Client: How does an antibody grip a site where positive and negative side chains sit among exposed hydrophobic ones? My target is a DUF309 domain-containing protein from Sulfitobacter, and my binder is an Fv.

The target sequence: MPPYAYVPGQNARHPEDWFDQIKGSVTSGMSASALAQTQAFQAGLAYLKAGYFWECHEVLEAVWLQTPQETPEREMVQAFIQLANAQLKVRMNRPKAARRLCGIVQDHLQHLSGKGAILGQRPEDVQMILDEVRITLQ

The starting design: VH: QVQLQQSGAELMKPGASVKISCKSTGYLQPNTRMEWIKQRPGHGLEWIGEIRAGDGLTNYNEKFKGKATFTADTSSNTAYMQLSSLTFEDSAVYYCARLEYLPISNLEEYWGQGTSVTVSS VL: DIVMTQSPSSLSASLGGRVTITCKASQDILRNVGWYQHRPGKGPRLLIHYASKLQPGIPSRFSGGGSGRDYSFNISNLEPEDIATYYCLQSNDLFTFGGGTKLEIK

Folding the sequences together gives this model.
């Protein structure tokens, strides 16, 4: 865990290289199963759950870059990144941006509907998190 | 491959209204957001706003509220922008575009060819 | 609203040279910045997204970087076709263009 959750405008950025080792767990040519087991993916999910939204985005970018084009895996990682971004905008008191990002996440989940678990994650579980965020934005 | 085809140039008088169309050659998905951009000579590019095709949800740059109005018709794959109460300052080239705004998405974006609006005497 | 301050407003450089254009955001935009080329008589063209990611088909002599509020865009080995106005665009909270940089090659 990083020592604090970064929220732009409220506290200091982490050092530029703080996440380099975590991101280094992802290499080119990894299968979907291998990507799901990387330190970057596991840390990204843990950060999202713990409220480290900027940090979630940072480490999941490394995973996203190694997902194949036009796959459910790429879209699932993108949904997690944008869900983290939406929650970050809530903390920054940017509700219009947060609502727009929630709409984007919803579109991803609709495309992923019926595909089962992707990178070990169910779209239904992501939908529950999205629904909670939307309630706070009423 | 998707292309955005805009309506032709418009010569308008002050106080009139004009409606610019932007037709997609591919199916305009309900979740598509169409962006509108103004390019006035000597003033650079300005984002006017956007519309989500399926439900008509809009976001406007505050500067253009009351000036621009967006609509979309998914059955004809066409988005529209109406400019009202035209003045000389509305003389510009107007673009529709599908902009990439996700930090890591698949890098696809499309621009219309532009529609010139000239407001004179 | 997020303001993008782009510098310089114009510049002139020699063929084969290198130029740097900067944009400063009024707040952290989380690398949500794109760089556009707008050539006379053509529509705008995205070159770089997410601060540093080169678009498919764009020559590697174009590059970008930065983080937080401070972003840069570079063109090396300048060619005549690079005569254009260049814009940054923030996409962190809706959209805001920078003021533009008009590039001339002498």
């Amino acid at each position: 865990m990083p020592p604090y959750a970064y929220v732009p405008g409220q506290n200091a950025r982490h050092p530029e290289d703080w996440f380099d080792q975590i991101k280094g767990s992802v290499t080119s040519g990894m299968s979907a199963s291998a990507l799901a087991q990387t330190q970057a993916f596991q840390a990204g999910l843990a950060y999202l759950k713990a409220g480290y939204f900027w940090e979630c985005h940072e480490v999941l970018e490394a995973v996203w870059l190694q997902t194949p084009q036009e796959t459910p895996e790429r879209e699932m990682v993108q949904a997690f990144i944008q869900l983290a971004n939406a929650q970050l905008k809530v903390r920054m008191n940017r509700p219009k941006a947060a609502r727009r990002l929630c709409g984007i996440v919803q579109d991803h989940l609709q495309h992923l509907s019926g595909k089962g678990a992707i990178l070990g994650q169910r779209p239904e579980d992501v939908q529950m998190i999205l629904d909670e965020v939307r309630i706070t934005l009423q | 491959q998707v292309q955005l085809q805009q309506s032709g140039a418009e010569l308008m008088k002050p106080g009139a209204s004009v409606k610019i169309s932007c037709k997609s050659t591919g199916y305009l998905q309900p979740n598509t957001r169409m962006e509108w951009i103004k390019q006035r000579p000597g003033h650079g590019l300005e984002w006017i706003g956007e519309i989500r095709a399926g439900d008509g949800l809009t976001n406007y740059n505050e500067k253009f509220k009351g000036k621009a109005t967006f609509t979309a018709d998914t059955s004809s794959n066409t988005a529209y922008m109406q400019l009202s109460s035209l003045t000389f300052e509305d003389s510009a080239v107007y673009y529709c575009a599908r902009l990439e705004y996700l930090p890591i998405s698949n890098l696809e974006e499309y621009w219309g060819q532009g529609t010139s609006v000239t407001v004179s005497s | 609203d997020i303001v993008m301050t782009q510098s310089p407003s114009s510049l002139s450089a020699s063929l084969g040279g290198r130029v740097t254009i900067t944009c400063k955001a009024s707040q952290d935009i989380l690398r949500n910045v794109g760089w556009y080329q707008h050539r006379p008589g053509k529509g705008p063209r995205l070159l770089i997204h997410y601060a540093s990611k080169l678009q498919p088909g764009i020559p590697s002599r174009f590059s970008g970087g930065g983080s937080g509020r401070d972003y840069s865009f570079n063109i090396s080995n300048l060619e005549p076709e690079d005569i254009a106005t260049y814009y940054c665009l923030q996409s962190n909270d809706l959209f805001t263009f920078g003021g533009g940089t008009k590039l001339e090659i002498k």

Consultant: It has to offer complementary charges and a good fit together, because taking water away from a charged group is costly unless a partner replaces it. This mostly helical site includes basic Lys89, Arg94, Lys96 and Arg100, acidic Glu61 and Asp107, and hydrophobic Trp64, Ile81 and Met92. Every structure and outcome here is predicted, and none is measured.

Binder residues are marked heavy or light, with numbering running sequentially along each chain. Each mutant is built on and compared with the incumbent, the best design so far.

Client: What happens with heavy E50W?

Consultant: Heavy Glu50, in CDR-H2, lies against target Arg100 and forms a salt bridge with it. The calculation strongly disfavors this mutant. No reliable bound arrangement emerges, so there are no new contacts to describe. Losing the charge pair is a likely cause, and the bulky indole may add to the trouble.

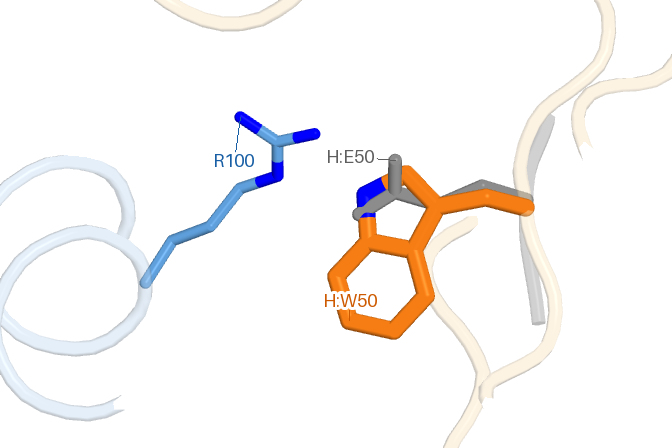
Heavy E50W is overlaid on the incumbent's pose near target Arg100, with the old side chain gray, the new one orange and the target blue. In every panel, a dashed line is a polar contact in that particular model; only those that persist from model to model count as bonds in the text.

Client: And light L94Y?

Consultant: Light Leu94, in CDR-L3, only grazes target Arg100. Tyrosine is heavily disfavored, and the model cannot place the antibody with confidence. So faint an original contact explains little, though the loop may have trouble accommodating a ring here.

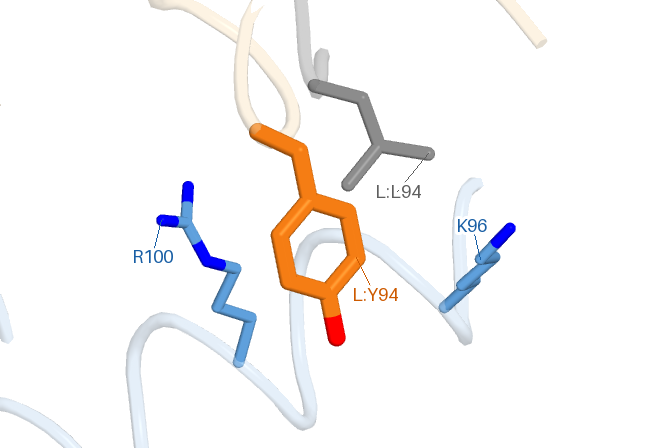
Light L94Y is shown with target Lys96 and Arg100.

Client: What about heavy E50Q?

Consultant: This changes the same glutamate that pairs with target Arg100, keeping its shape and removing its charge. It is disfavored by a wide margin, again without a trustworthy complex. Since both a close neutral analogue and a large aromatic fail, I infer that the negative charge itself matters.

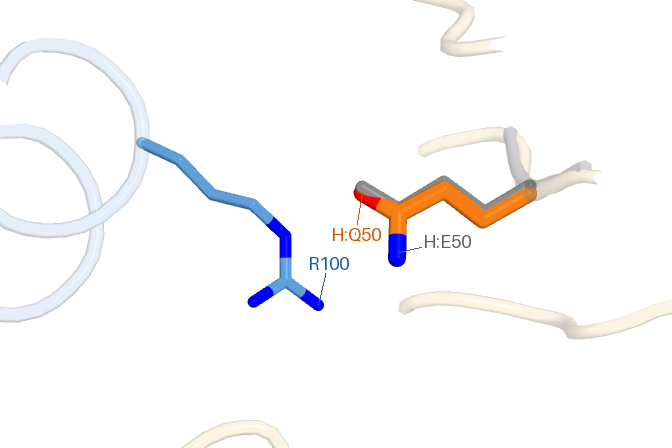
Heavy E50Q is superimposed on the incumbent's pose beside target Arg100.

Client: How does light D93L fare?

Consultant: Light Asp93, in CDR-L3, forms a salt bridge with target Arg94 and rests against target Ala97. The calculation comes down hard against leucine and settles on no dependable binding mode. A hydrocarbon side chain probably suits this basic patch poorly, as it can neither balance charge nor make hydrogen bonds.

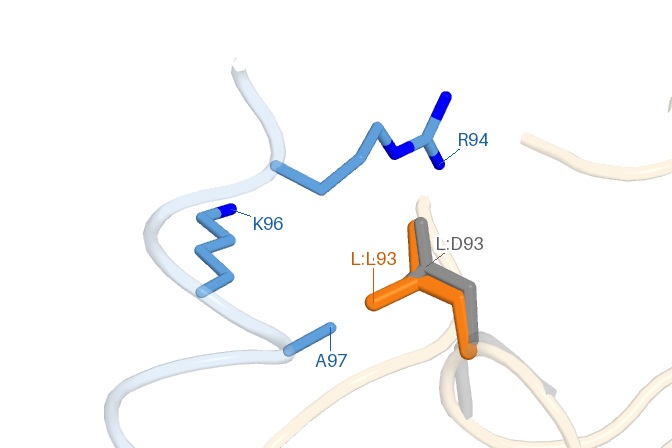
Light D93L is laid onto the incumbent's pose with target Arg94, Lys96 and Ala97.

Client: And light D93N, at the same position?

Consultant: An amide of similar size replaces the carboxylate next to target Arg94 and Ala97. This too is strongly disfavored, and the antibody's placement is uncertain. Size and polarity alone seem insufficient, which points to a need for the charged group.

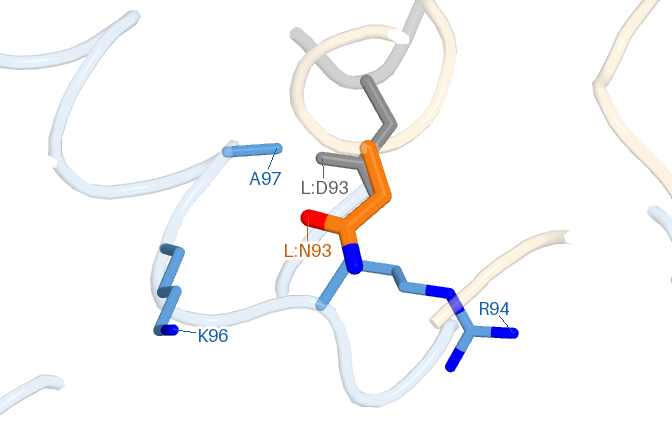
Light D93N appears alongside target Arg94, Lys96 and Ala97.

Client: What does heavy Y101N do?

Consultant: Heavy Tyr101, in CDR-H3, leans on target Arg100 and Ile104. The change is strongly favored by the calculation, and this mutant becomes the incumbent. The asparagine has no consistent target contact, and light Tyr50 stops packing against target His57, so the contacts do not explain the gain. Perhaps a shorter side chain lets the loop settle more easily.

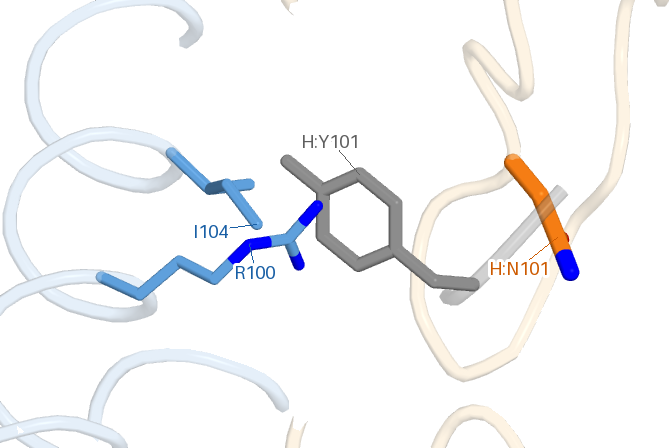
Heavy Y101N is drawn with target Arg100 and Ile104.

Client: With that carried forward, what about light N92D?

Consultant: In the incumbent, light Asn92 of CDR-L3 just brushes target Lys89. The calculation favors aspartate, so it joins heavy Asn101 in a new incumbent. It forms salt bridges with target Lys89 and Arg94. Light Gln27 and the backbone of light Asp28 also gain hydrogen bonds to that arginine, while light Leu30 moves from target Trp54 to Met92 and light Arg31 loses its bridge to target Glu58. A firmer polar attachment to the basic patch plausibly accounts for the benefit.

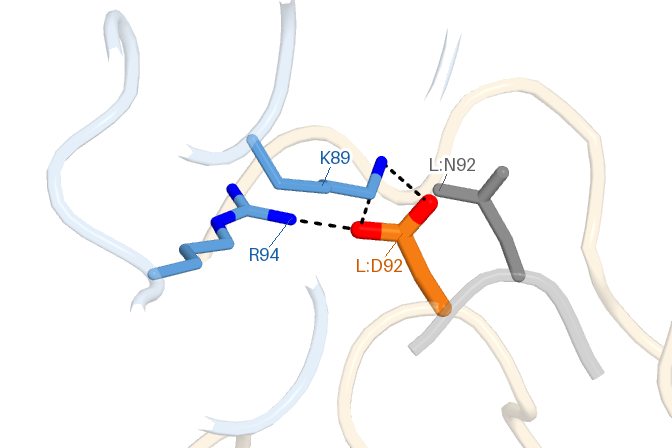
Light N92D is shown beside target Lys89 and Arg94.

Client: How about light F95T?

Consultant: Light Phe95, in CDR-L3, makes only marginal contact with target Arg100 at this stage. Threonine is sharply disfavored. It does hydrogen-bond to that arginine, but the bonds from light Asp28 to target Arg94 and from light Asp93 to target Ala97 disappear. The ring may support the shape of the interface more than its direct contact suggests.

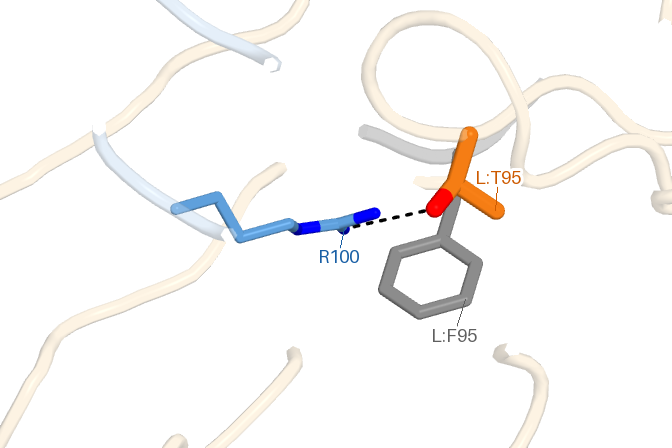
Light F95T is pictured with target Arg100.

Client: What is the call on light D93Y?

Consultant: Light Asp93 now sits against target Arg94 and Ala97 and hydrogen-bonds to the alanine's backbone. This mutant is heavily disfavored. Tyrosine touches target Lys96 and Ala97 without making that bond, and light Leu30 loses target Met92. Taken with leucine and asparagine, this suggests that the position needs a compact acid.

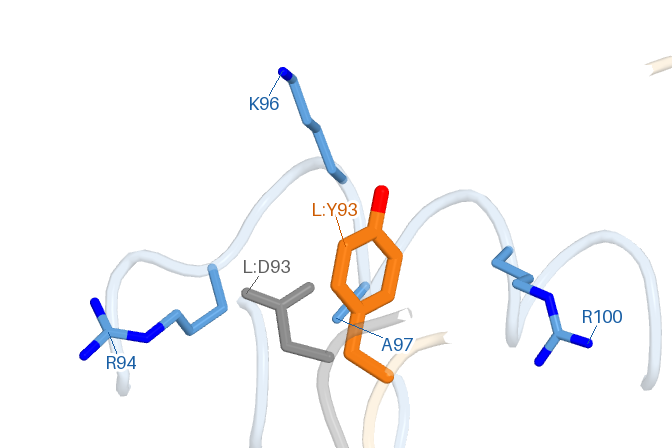
Light D93Y is seen among target Arg94, Lys96, Ala97 and Arg100.

Client: And heavy I104L?

Consultant: Heavy Ile104, in CDR-H3, nestles against target Glu61, Trp64, Gln78 and Ile81. The calculation is essentially indifferent, so the incumbent stays. Leucine keeps the first two contacts, and elsewhere heavy Glu62 gains a salt bridge with target Lys96. This partly hydrophobic surface seems to accept either branching pattern, though gains elsewhere may offset some lost packing.

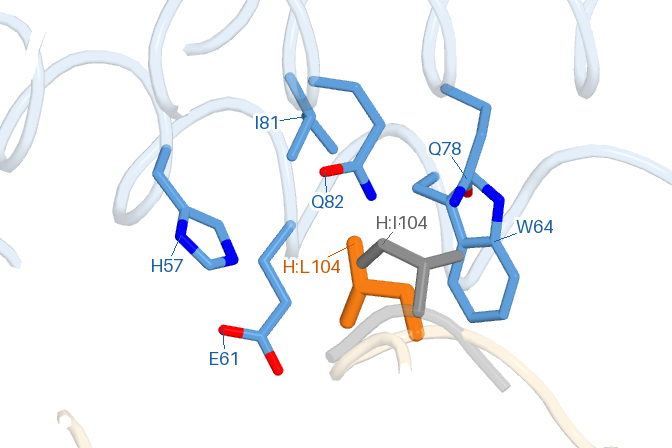
Heavy I104L is displayed with target His57, Glu61, Trp64, Gln78, Ile81 and Gln82.

Client: What comes of light L94H?

Consultant: Light Leu94 skims target Lys96 and Arg100. Histidine is disfavored by the calculation. It presses against the lysine, but neighboring light Asp93 loses its packing with target Arg94 and its bond to target Ala97. As with tyrosine, a ring here may unsettle the loop.

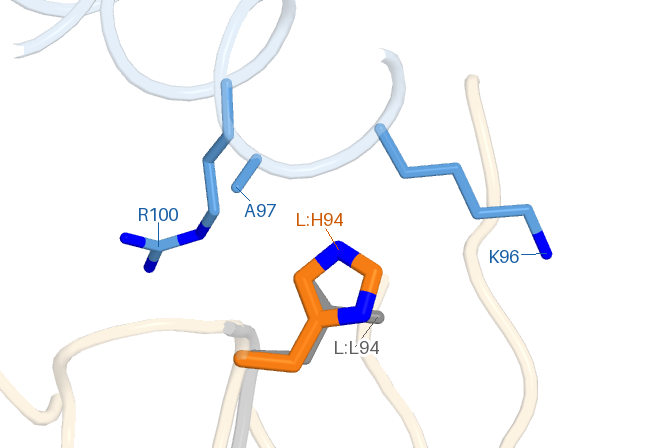
Light L94H appears with target Lys96, Ala97 and Arg100.

Client: How does light D92T compare?

Consultant: Light Asp92 holds the salt bridges to target Lys89 and Arg94. Threonine is neither favored nor disfavored, and aspartate is retained. The new residue hydrogen-bonds to the lysine through both backbone and side chain, while light Asp93 takes up a salt bridge with the arginine. A well-placed polar link can apparently stand in for charge at this position.

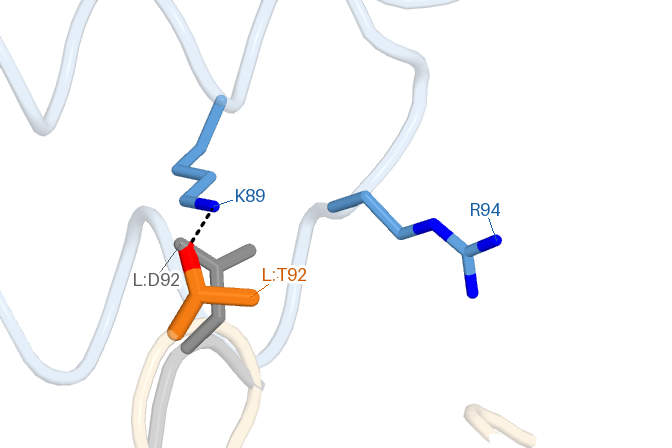
Light D92T is drawn next to target Lys89 and Arg94.

Client: What about light L30W?

Consultant: Light Leu30, in CDR-L1, makes nonpolar contacts with target Pro8 and Met92. The calculation disfavors tryptophan by a large margin. Despite its size, it hardly reaches the proline and no longer contacts the methionine. The rigid indole probably cannot fit where leucine does.

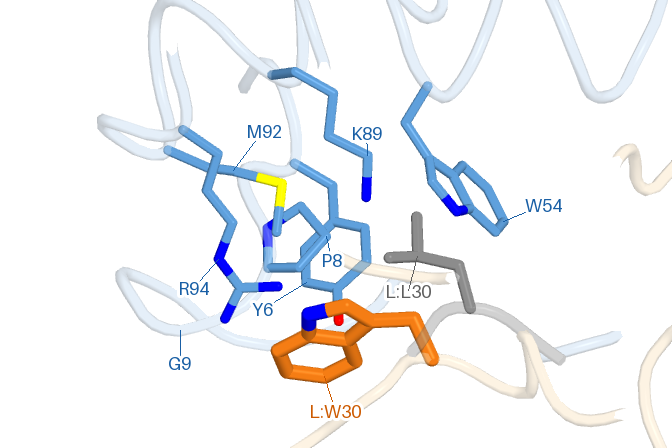
Light L30W is shown with nearby target residues including Pro8, Trp54 and Met92.

Client: And heavy R52N?

Consultant: Heavy Arg52, in CDR-H2, forms a salt bridge with target Asp107. The change is strongly disfavored. Asparagine makes only a glancing contact with the aspartate, presumably because it lacks both the reach and the positive charge.

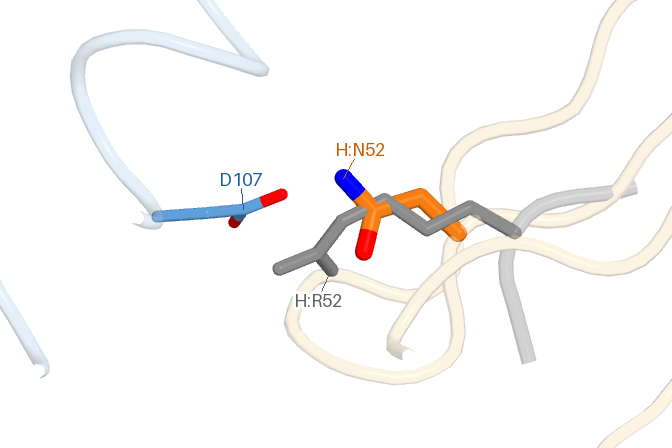
Heavy R52N is pictured beside target Asp107.

Client: Where does heavy N101E land?

Consultant: Heavy Asn101 has only a faint contact with target Arg100. Glutamate is disfavored. It forms a salt bridge with that arginine, but heavy Ile104 loses target Glu61 and light Asp93 loses its bond to target Ala97. Heavy Glu35 and Glu50 already pair with the arginine, so another acid may add little. Like tyrosine, it may also be too long for this spot.

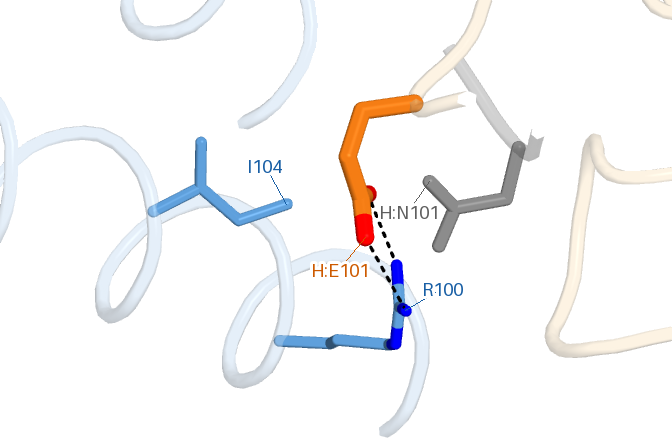
Heavy N101E is seen with target Arg100 and Ile104.

Client: What happens with heavy R52Y?

Consultant: An aromatic ring replaces the arginine paired with target Asp107. The calculation weighs heavily against it. Tyrosine lies against target Arg100 and Gly103 and hydrogen-bonds to the former's backbone. The antibody shifts, making new contacts while CDR-H3 loses packing on target Ile81 and Ile104. Both replacements for heavy Arg52 remove its salt bridge, which suggests that this pair helps anchor the complex.

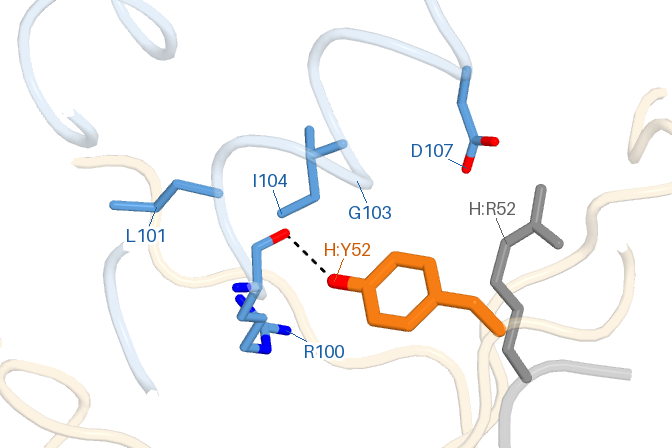
Heavy R52Y is displayed with target Arg100, Leu101, Gly103, Ile104 and Asp107.

Client: And heavy N31G?

Consultant: Heavy Asn31, in CDR-H1, rests against target Asp107. Glycine is favored by the calculation, making this mutant the incumbent. It scarcely touches the aspartate, and no new contact explains the improvement. Removing the side chain may ease crowding near the salt bridges or allow a more comfortable backbone turn.

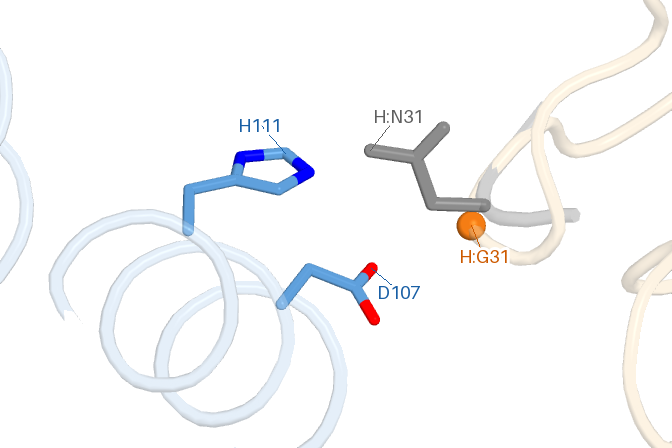
Heavy N31G is shown near target Asp107 and His111.

Client: Which design comes out best overall?

Consultant: The one combining heavy N31G, heavy Y101N and light N92D. The calculation strongly favors it over the start and predicts its interface with confidence.

Its sequence: VH: QVQLQQSGAELMKPGASVKISCKSTGYLQPGTRMEWIKQRPGHGLEWIGEIRAGDGLTNYNEKFKGKATFTADTSSNTAYMQLSSLTFEDSAVYYCARLENLPISNLEEYWGQGTSVTVSS VL: DIVMTQSPSSLSASLGGRVTITCKASQDILRNVGWYQHRPGKGPRLLIHYASKLQPGIPSRFSGGGSGRDYSFNISNLEPEDIATYYCLQSDDLFTFGGGTKLEIK

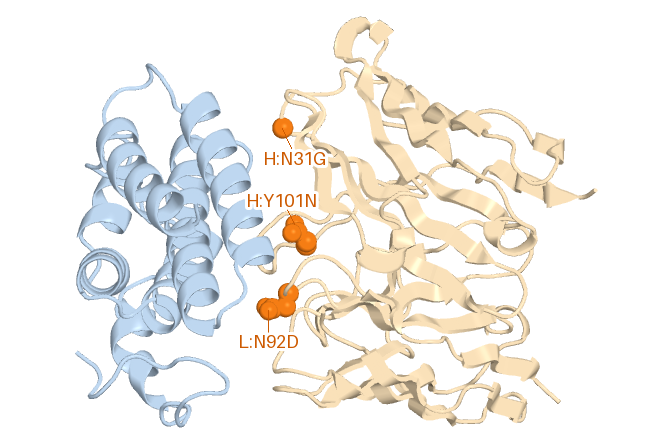
The whole final complex shows the target in pale blue and the binder in pale orange, with side chains that differ from the start as orange spheres.

Client: So what does this target want from a binder?

Consultant: The predictions favor specific charge pairs. Target Arg100 is met by heavy Glu35 and Glu50, and target Asp107 by heavy Arg33 and Arg52. Of those four, only Glu50 and Arg52 are varied here, and neither tolerates its neutral replacements. Around target Lys89, Arg94 and Ala97, the preference is for aspartate at light position 93 and a good polar partner, aspartate or threonine, at light position 92.

For packing, the predictions favor moderately sized aliphatic side chains: isoleucine or leucine at heavy position 104 against target Trp64, and leucine at light positions 30 and 94. Light Phe95 is best kept. Smaller residues do better at heavy positions 31 and 101, where glycine and asparagine are preferred despite making little contact.

The changes to avoid are neutralizing heavy Glu50, heavy Arg52 or light Asp93, putting rings at light positions 30, 93 or 94, and adding glutamate at heavy position 101. An extra hydrogen bond or salt bridge is no assurance of better predicted binding, especially when other contacts are lost along the way.